Mutating a nanobody against a Hymenobacter barstar domain protein

The target was a barstar (barnase inhibitor) domain-containing protein from Hymenobacter.

Target sequence: MSTTYPFLVADLEDQATPGRQQRLLVNLSNMDDYYNVFEKYGFSGSGASWAEHIETILEEHAPALLDHVELLGQGEIFGVYTDGPGATEQFLALIQPIFGDLGSLSKYLSQADPGDFFE

Starting nanobody, numbered sequentially along the chain: EVQLVESGGGLVQPGRSLTLSCAASGFTVSDNPMTWYRQAPGKQRELVAFIYGDLIFYADSVKGRFTISRDNAKNSIYLQMNSLRPEDTALYYCAAEDYSGGSDYTAKIYWGQGTQVTVSS

The two are predicted to dock like this:
């Protein structure tokens, strides 16, 4: 029902890998406004930058969810494997409101300490 | 119409190499996620390797031995399989994910028919 922007969600139908039942993807290659917002606050805005920030948010606000997701960031792609729709719903409920809106993302990034991040 | 055609399978001895190909038509491999899966008799289907843009992902069981790659000019993906083991014996097939259905988060998945890899001494 609700938008998942910027996340593209796929049901992987992988029966052998319980932790990889669904996958969320973000393709950053045409998202210059997102790069500009990250760079304004001293972050690269790469896939690795997204992974660091999202892991930090999960550690603070939903640490149990880290047992149900696998975060991946490389170059201009950010990815998440989840162990099913429940974990995907929890992930999106927490993360999408921050990353799906540039104003909300800017507010979050303004409060993050660049010294705590590699990207 | 989307079609995915795998090739390159065969019977090989342990320790040898094979290269699998997946040629796509009606679908642009550079713009979309592409995955290799395998399924052995009596076993569950498992993801082997994934490529989307510069993001590449491998199952732990093949990491370091298998390499996925893409050739945009041939609209194809490949799986280079080195140091093959009997447990790599399976039907290998590629899958393509299509998100062209608008802003909805559900992808349509297209499957190839598969190519058999048999590793036996």

Nothing was measured at the bench; all structures and effects on binding were a model's predictions.

1. The first mutant was Y105L, in CDR3, where the tyrosine lay against target T4 and shared a backbone hydrogen bond with target V9. Swapping in leucine was predicted to leave a far weaker binder, so the starting design remained the current lead. The mutant could not be placed reliably on the target, leaving no contacts to explain the loss.

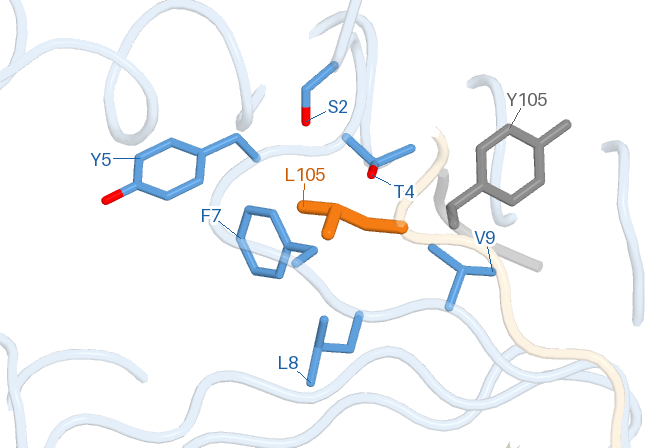
Y105L with target S2, T4, Y5, F7, L8 and V9, showing the old side chain in gray, the new one in orange and target residues in blue. Only one of the repeated predictions is pictured each time, with dashes for its possible hydrogen bonds; the text goes by what most predictions agree on, which may be fewer bonds.

2. P33F replaced a CDR1 proline that rested on target L25. If tested, this mutant was expected to come out far behind the current lead. No dependable complex emerged. A phenyl ring may have been too large for the space that the compact proline occupied.

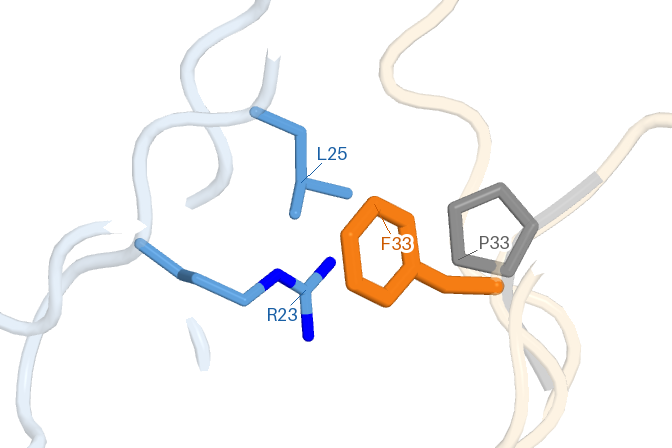
P33F, laid onto the earlier design's pose, with target R23 and L25.

3. F57L changed a CDR2 phenylalanine that touched target R20, L72 and Y81. With leucine, predicted binding improved, and the mutant became the current lead. L57 kept target L72 and Y81 but no longer reached R20, while binder F50 lost contact with target L25. Since the gain came with no added contact, the smaller side chain may simply have fitted more comfortably.

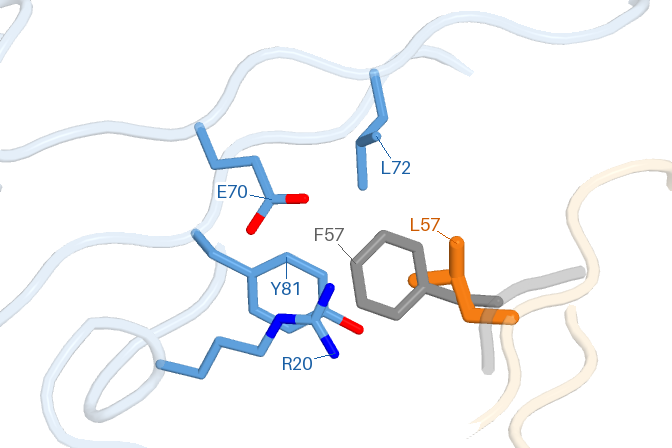
F57L with target R20, E70, L72 and Y81.

4. Y52I replaced a CDR2 tyrosine that lay across target L25, N27 and I77 and hydrogen-bonded to N27. On evaluation, the mutant was predicted to bind far more weakly than the current lead. Its position on the target was uncertain. Isoleucine, though hydrophobic, probably could not stand in for a broad ring with a polar tip.

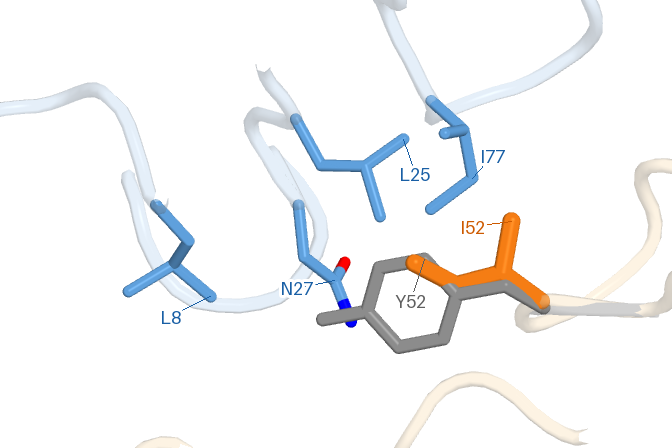
Y52I, laid onto the earlier design's pose, with target L8, L25, N27 and I77.

5. L57Y put tyrosine in place of the leucine that contacted target L72 and Y81. The computed verdict was a severely impaired binder, and leucine stayed. The model found no convincing arrangement for the complex. Together with the earlier gain from removing phenylalanine, this suggested that a large ring suited the site poorly.

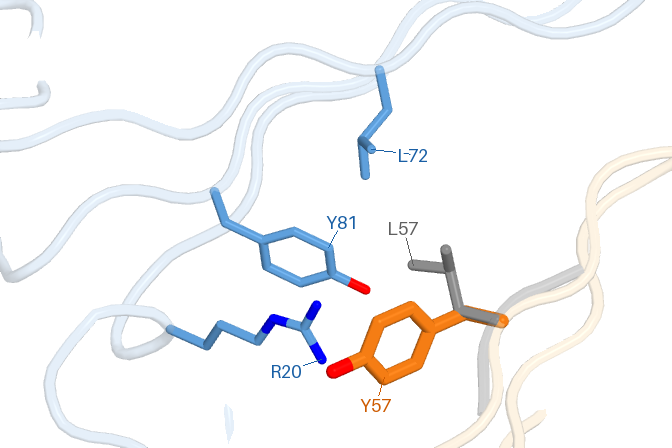
L57Y, laid onto the earlier design's pose, with target R20, L72 and Y81.

6. Y99W enlarged a CDR3 aromatic residue that leaned on target L8. Swapping in tryptophan was predicted to make the nanobody a much weaker binder. W99 reached target L8, V9 and A10, but binder P33 lost target L25, and binder Q44 and R45 lost their hold on target A16. Accommodating the larger ring may have shifted the nanobody at the expense of distant contacts.

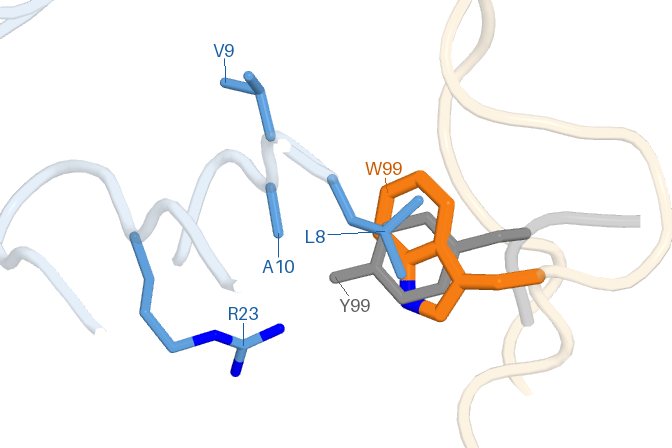
Y99W with target L8, V9, A10 and R23.

7. F50E introduced an acid in CDR2, where phenylalanine had rested against target R23. In a test, this mutant would be expected to trail the current lead by a wide margin. No trustworthy structure was obtained. Glutamate can pair with arginine, but here the cost of removing a ring and partly burying a charge probably outweighed any attraction.

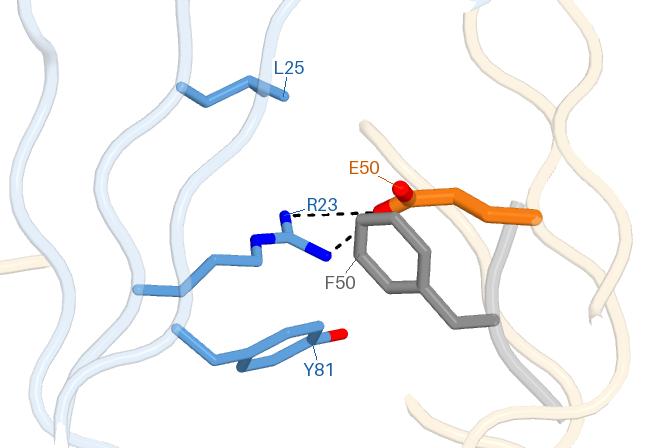
F50E with target R23, L25 and Y81.

8. Y99L exchanged the tyrosine on target L8 for an aliphatic side chain. With this mutation, modelled binding weakened. L99 still touched target L8, binder S103 gained a hydrogen bond to target S2, and binder W111 met target Q15. These gains apparently did not repay the loss of the backbone bond between binder A107 and target V9, or of the contacts from binder Q44 and R45 to target A16.

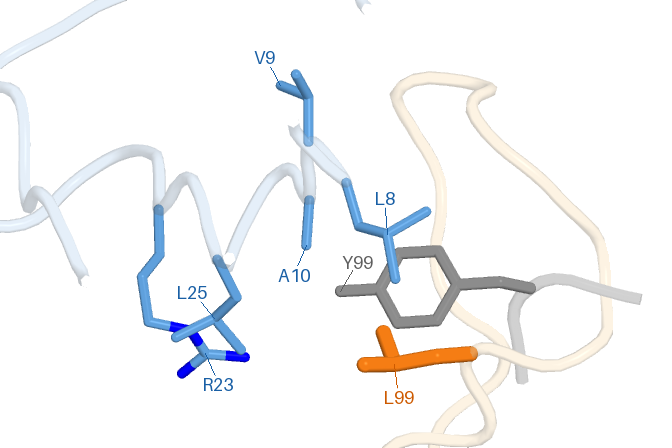
Y99L with target L8, V9, A10, R23 and L25.

9. Y99N placed a small amide where the same tyrosine met target L8. Evaluation predicted much weaker binding than for the current lead. N99 still touched target L8, so the contacts did not explain the drop. A short polar group may have been a poor cover for that hydrophobic side chain.

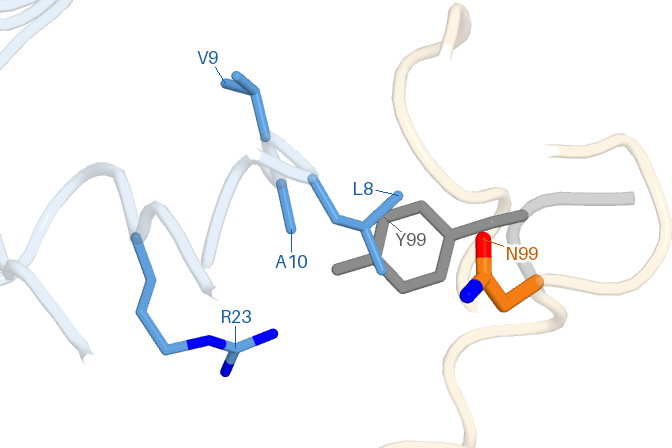
Y99N with target L8, V9, A10 and R23.

10. D54Y replaced a CDR2 aspartate that, in the current lead, touched target G75 and hydrogen-bonded to the backbone of target E76, close to that residue's negative charge. The predicted verdict was a greatly impaired binder. Y54 made no consistent target contact, and binder L57 lost target L72, although binder T106 gained target D11. Any relief of charge repulsion seemed to be outweighed by the ring's poor fit.

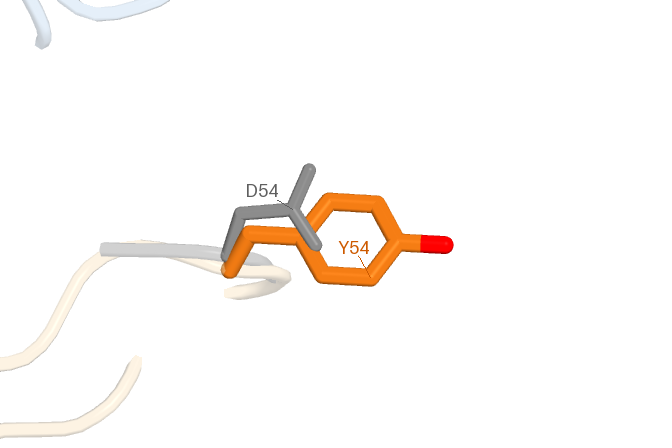
D54Y, with the old binder laid onto the new pose and no target residue near enough to draw.

11. Y105L was made again, now alongside F57L, where the tyrosine lay against target T4 and V9. The swap was predicted to leave a weaker binder than the current lead. L105 settled against target Y5 and L8 instead, and binder Q44 and R45 lost target A16. Leucine had now fallen short in two backgrounds, suggesting that the tyrosine helped seat CDR3.

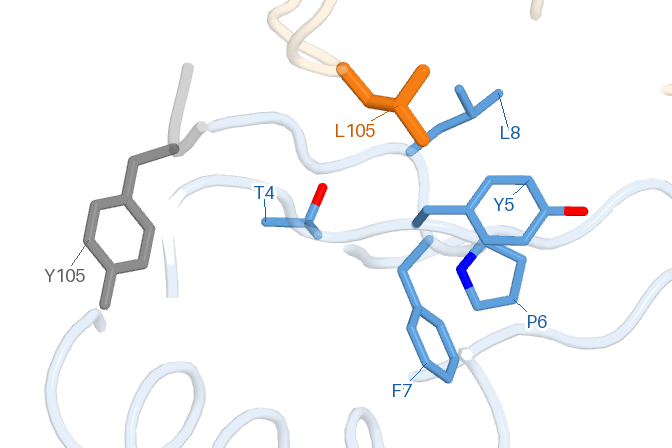
Y105L, with the old binder laid onto the new pose, beside target T4, Y5, P6, F7 and L8.

12. Y99F removed only the hydroxyl from the tyrosine contacting target L8. If tested, it was expected to finish far behind the current lead. The model could not settle on a binding mode. The hydroxyl may have mattered, although the contact with target L8 gave no clue why.

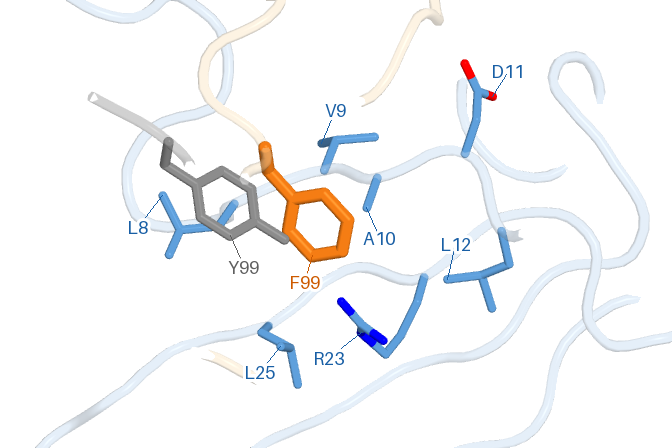
Y99F, laid onto the earlier design's pose, with target L8, V9, A10, D11, L12, R23 and L25.

13. E97Q changed the CDR3 glutamate that formed a salt bridge with target R23. With glutamine, predicted binding weakened sharply, and the complex could not be modelled reliably. Glutamine is nearly the same size as glutamate but neutral, which pointed to the charge as important.

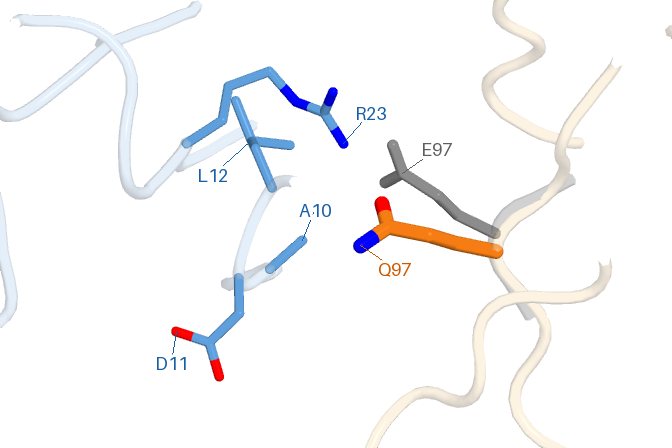
E97Q, laid onto the earlier design's pose, with target A10, D11, L12 and R23.

14. D54H replaced the aspartate that touched target G75 and bonded to the target E76 backbone. Once evaluated, this mutant was predicted to bind more weakly than the current lead. H54 only grazed target Q74 and I77. As with tyrosine, a ring seemed to find little purchase beside this target loop, though histidine cost less.

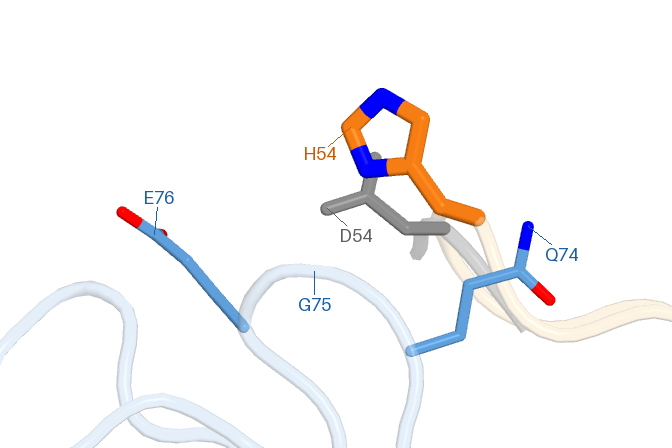
D54H with target Q74, G75 and E76.

15. D104G removed a CDR3 side chain that just brushed target T4. The computed verdict was an improved binder, making F57L/D104G the current lead. G104 formed a backbone hydrogen bond with target V9, and binder T106 also bonded to that backbone. Binder A107 gave up its own bond there, and binder Q44 and R45 lost target A16. Glycine's flexibility probably let the loop align more favorably along the target strand.

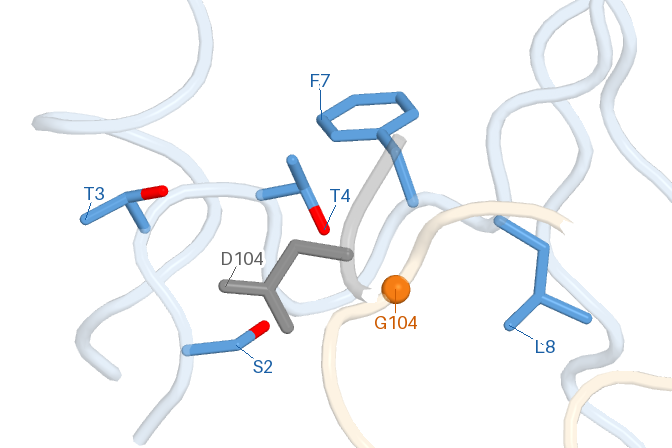
D104G with target S2, T3, T4, F7 and L8.

16. Y52N put asparagine in place of the tyrosine spanning target L25, N27 and I77. Swapping it in was predicted to give a far weaker binder, with no credible placement on the target. Neither a hydrophobic nor a polar replacement of smaller size had served, so the ring's broad surface was probably what counted.

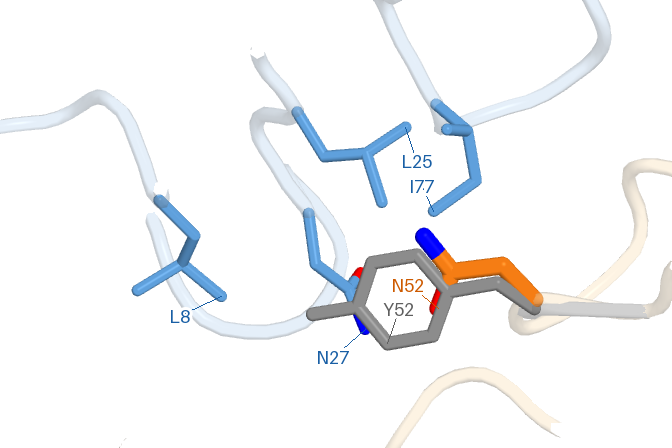
Y52N, laid onto the earlier design's pose, with target L8, L25, N27 and I77.

17. E97D kept the charge of the glutamate paired with target R23 but shortened it by one carbon. In a test, it would be expected to fall far behind the current lead. Its bound structure remained unresolved. Taken with E97Q, this suggested that the salt bridge needed reach as well as charge.

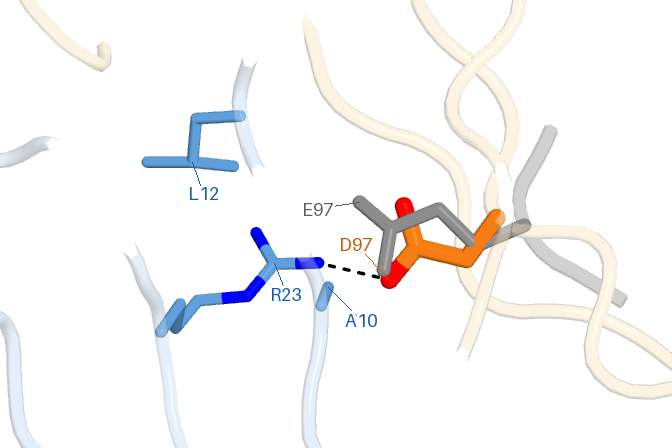
E97D with target A10, L12 and R23.

18. Y99F was repeated on F57L/D104G, where the tyrosine touched target L8 and also hydrogen-bonded to target R23. With phenylalanine, computed binding weakened greatly. F99 kept target L8 but lacked the bond to R23; binder P33 lost target L25, and binder T106 lost a bond to the target V9 backbone. The hydroxyl may have helped position CDR3, though leucine, which also lacks it, had cost less in the earlier background.

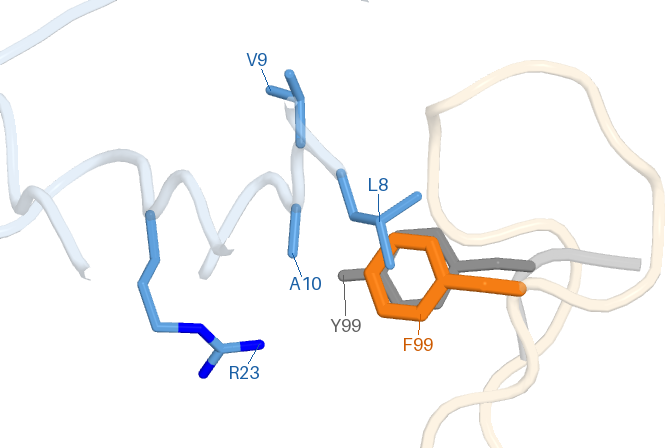
Y99F with target L8, V9, A10 and R23.

19. L57T placed a small polar residue where leucine contacted target L72 and Y81. The predicted verdict was a greatly improved binder, which became the current lead. T57 gave up target L72 but both touched and hydrogen-bonded to target Y81. Binder Y37 gained packing and a hydrogen bond with target E13, and binder Q44 met target Q15, while binder D54 lost its bonds to target Q74 and E76 and its contact with G75. The compact, hydroxyl-bearing side chain may have suited target Y81 while letting the framework settle closer.

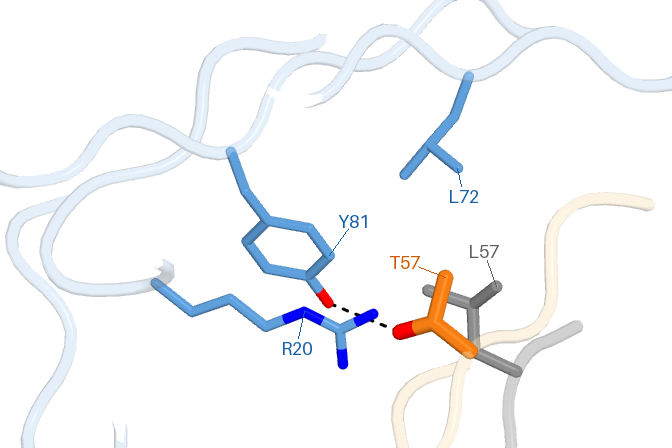
L57T with target R20, L72 and Y81.

The best design overall was F57T/D104G relative to the start. It had a confidently modelled interface and was predicted to bind far better than the starting nanobody.

Final sequence: EVQLVESGGGLVQPGRSLTLSCAASGFTVSDNPMTWYRQAPGKQRELVAFIYGDLITYADSVKGRFTISRDNAKNSIYLQMNSLRPEDTALYYCAAEDYSGGSGYTAKIYWGQGTQVTVSS

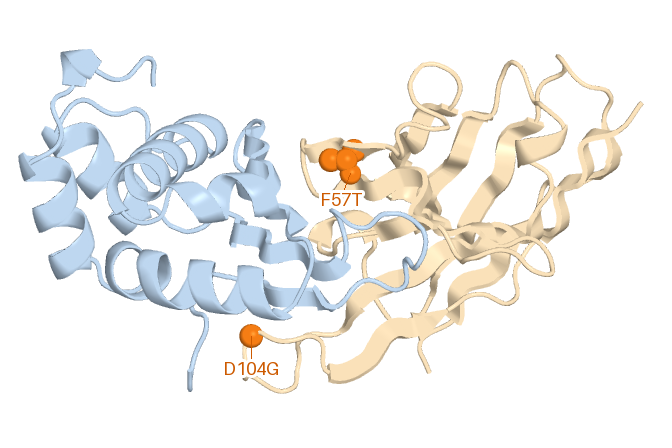
The whole final complex, with the target in pale blue, the binder in pale orange and the F57T/D104G positions as orange spheres.

The predictions favored a binder that covered the target's hydrophobic strand residues with well-matched shapes: compact P33 on target L25, aromatic F50 on target R23 and L25, and Y52 across target L25, N27 and I77. At binder position 97 they favored glutamate, apparently for both its charge and its reach toward target R23. Tyrosine outperformed every replacement tried at binder position 99, beside target L8, and beat leucine at 105. Framework Y37, Q44, R45 and L47 held the target loop from E13 to A16, but were never mutated, so their preferences remained unknown.

The predicted gains came from smaller residues: threonine at binder position 57, hydrogen-bonded to target Y81, and glycine at 104, where the CDR3 backbone paired with target V9. The predictions argued against aromatic rings at binder positions 33, 54 and 57, an acid at 50, smaller side chains at 52, and even conservative changes at 97 and 99.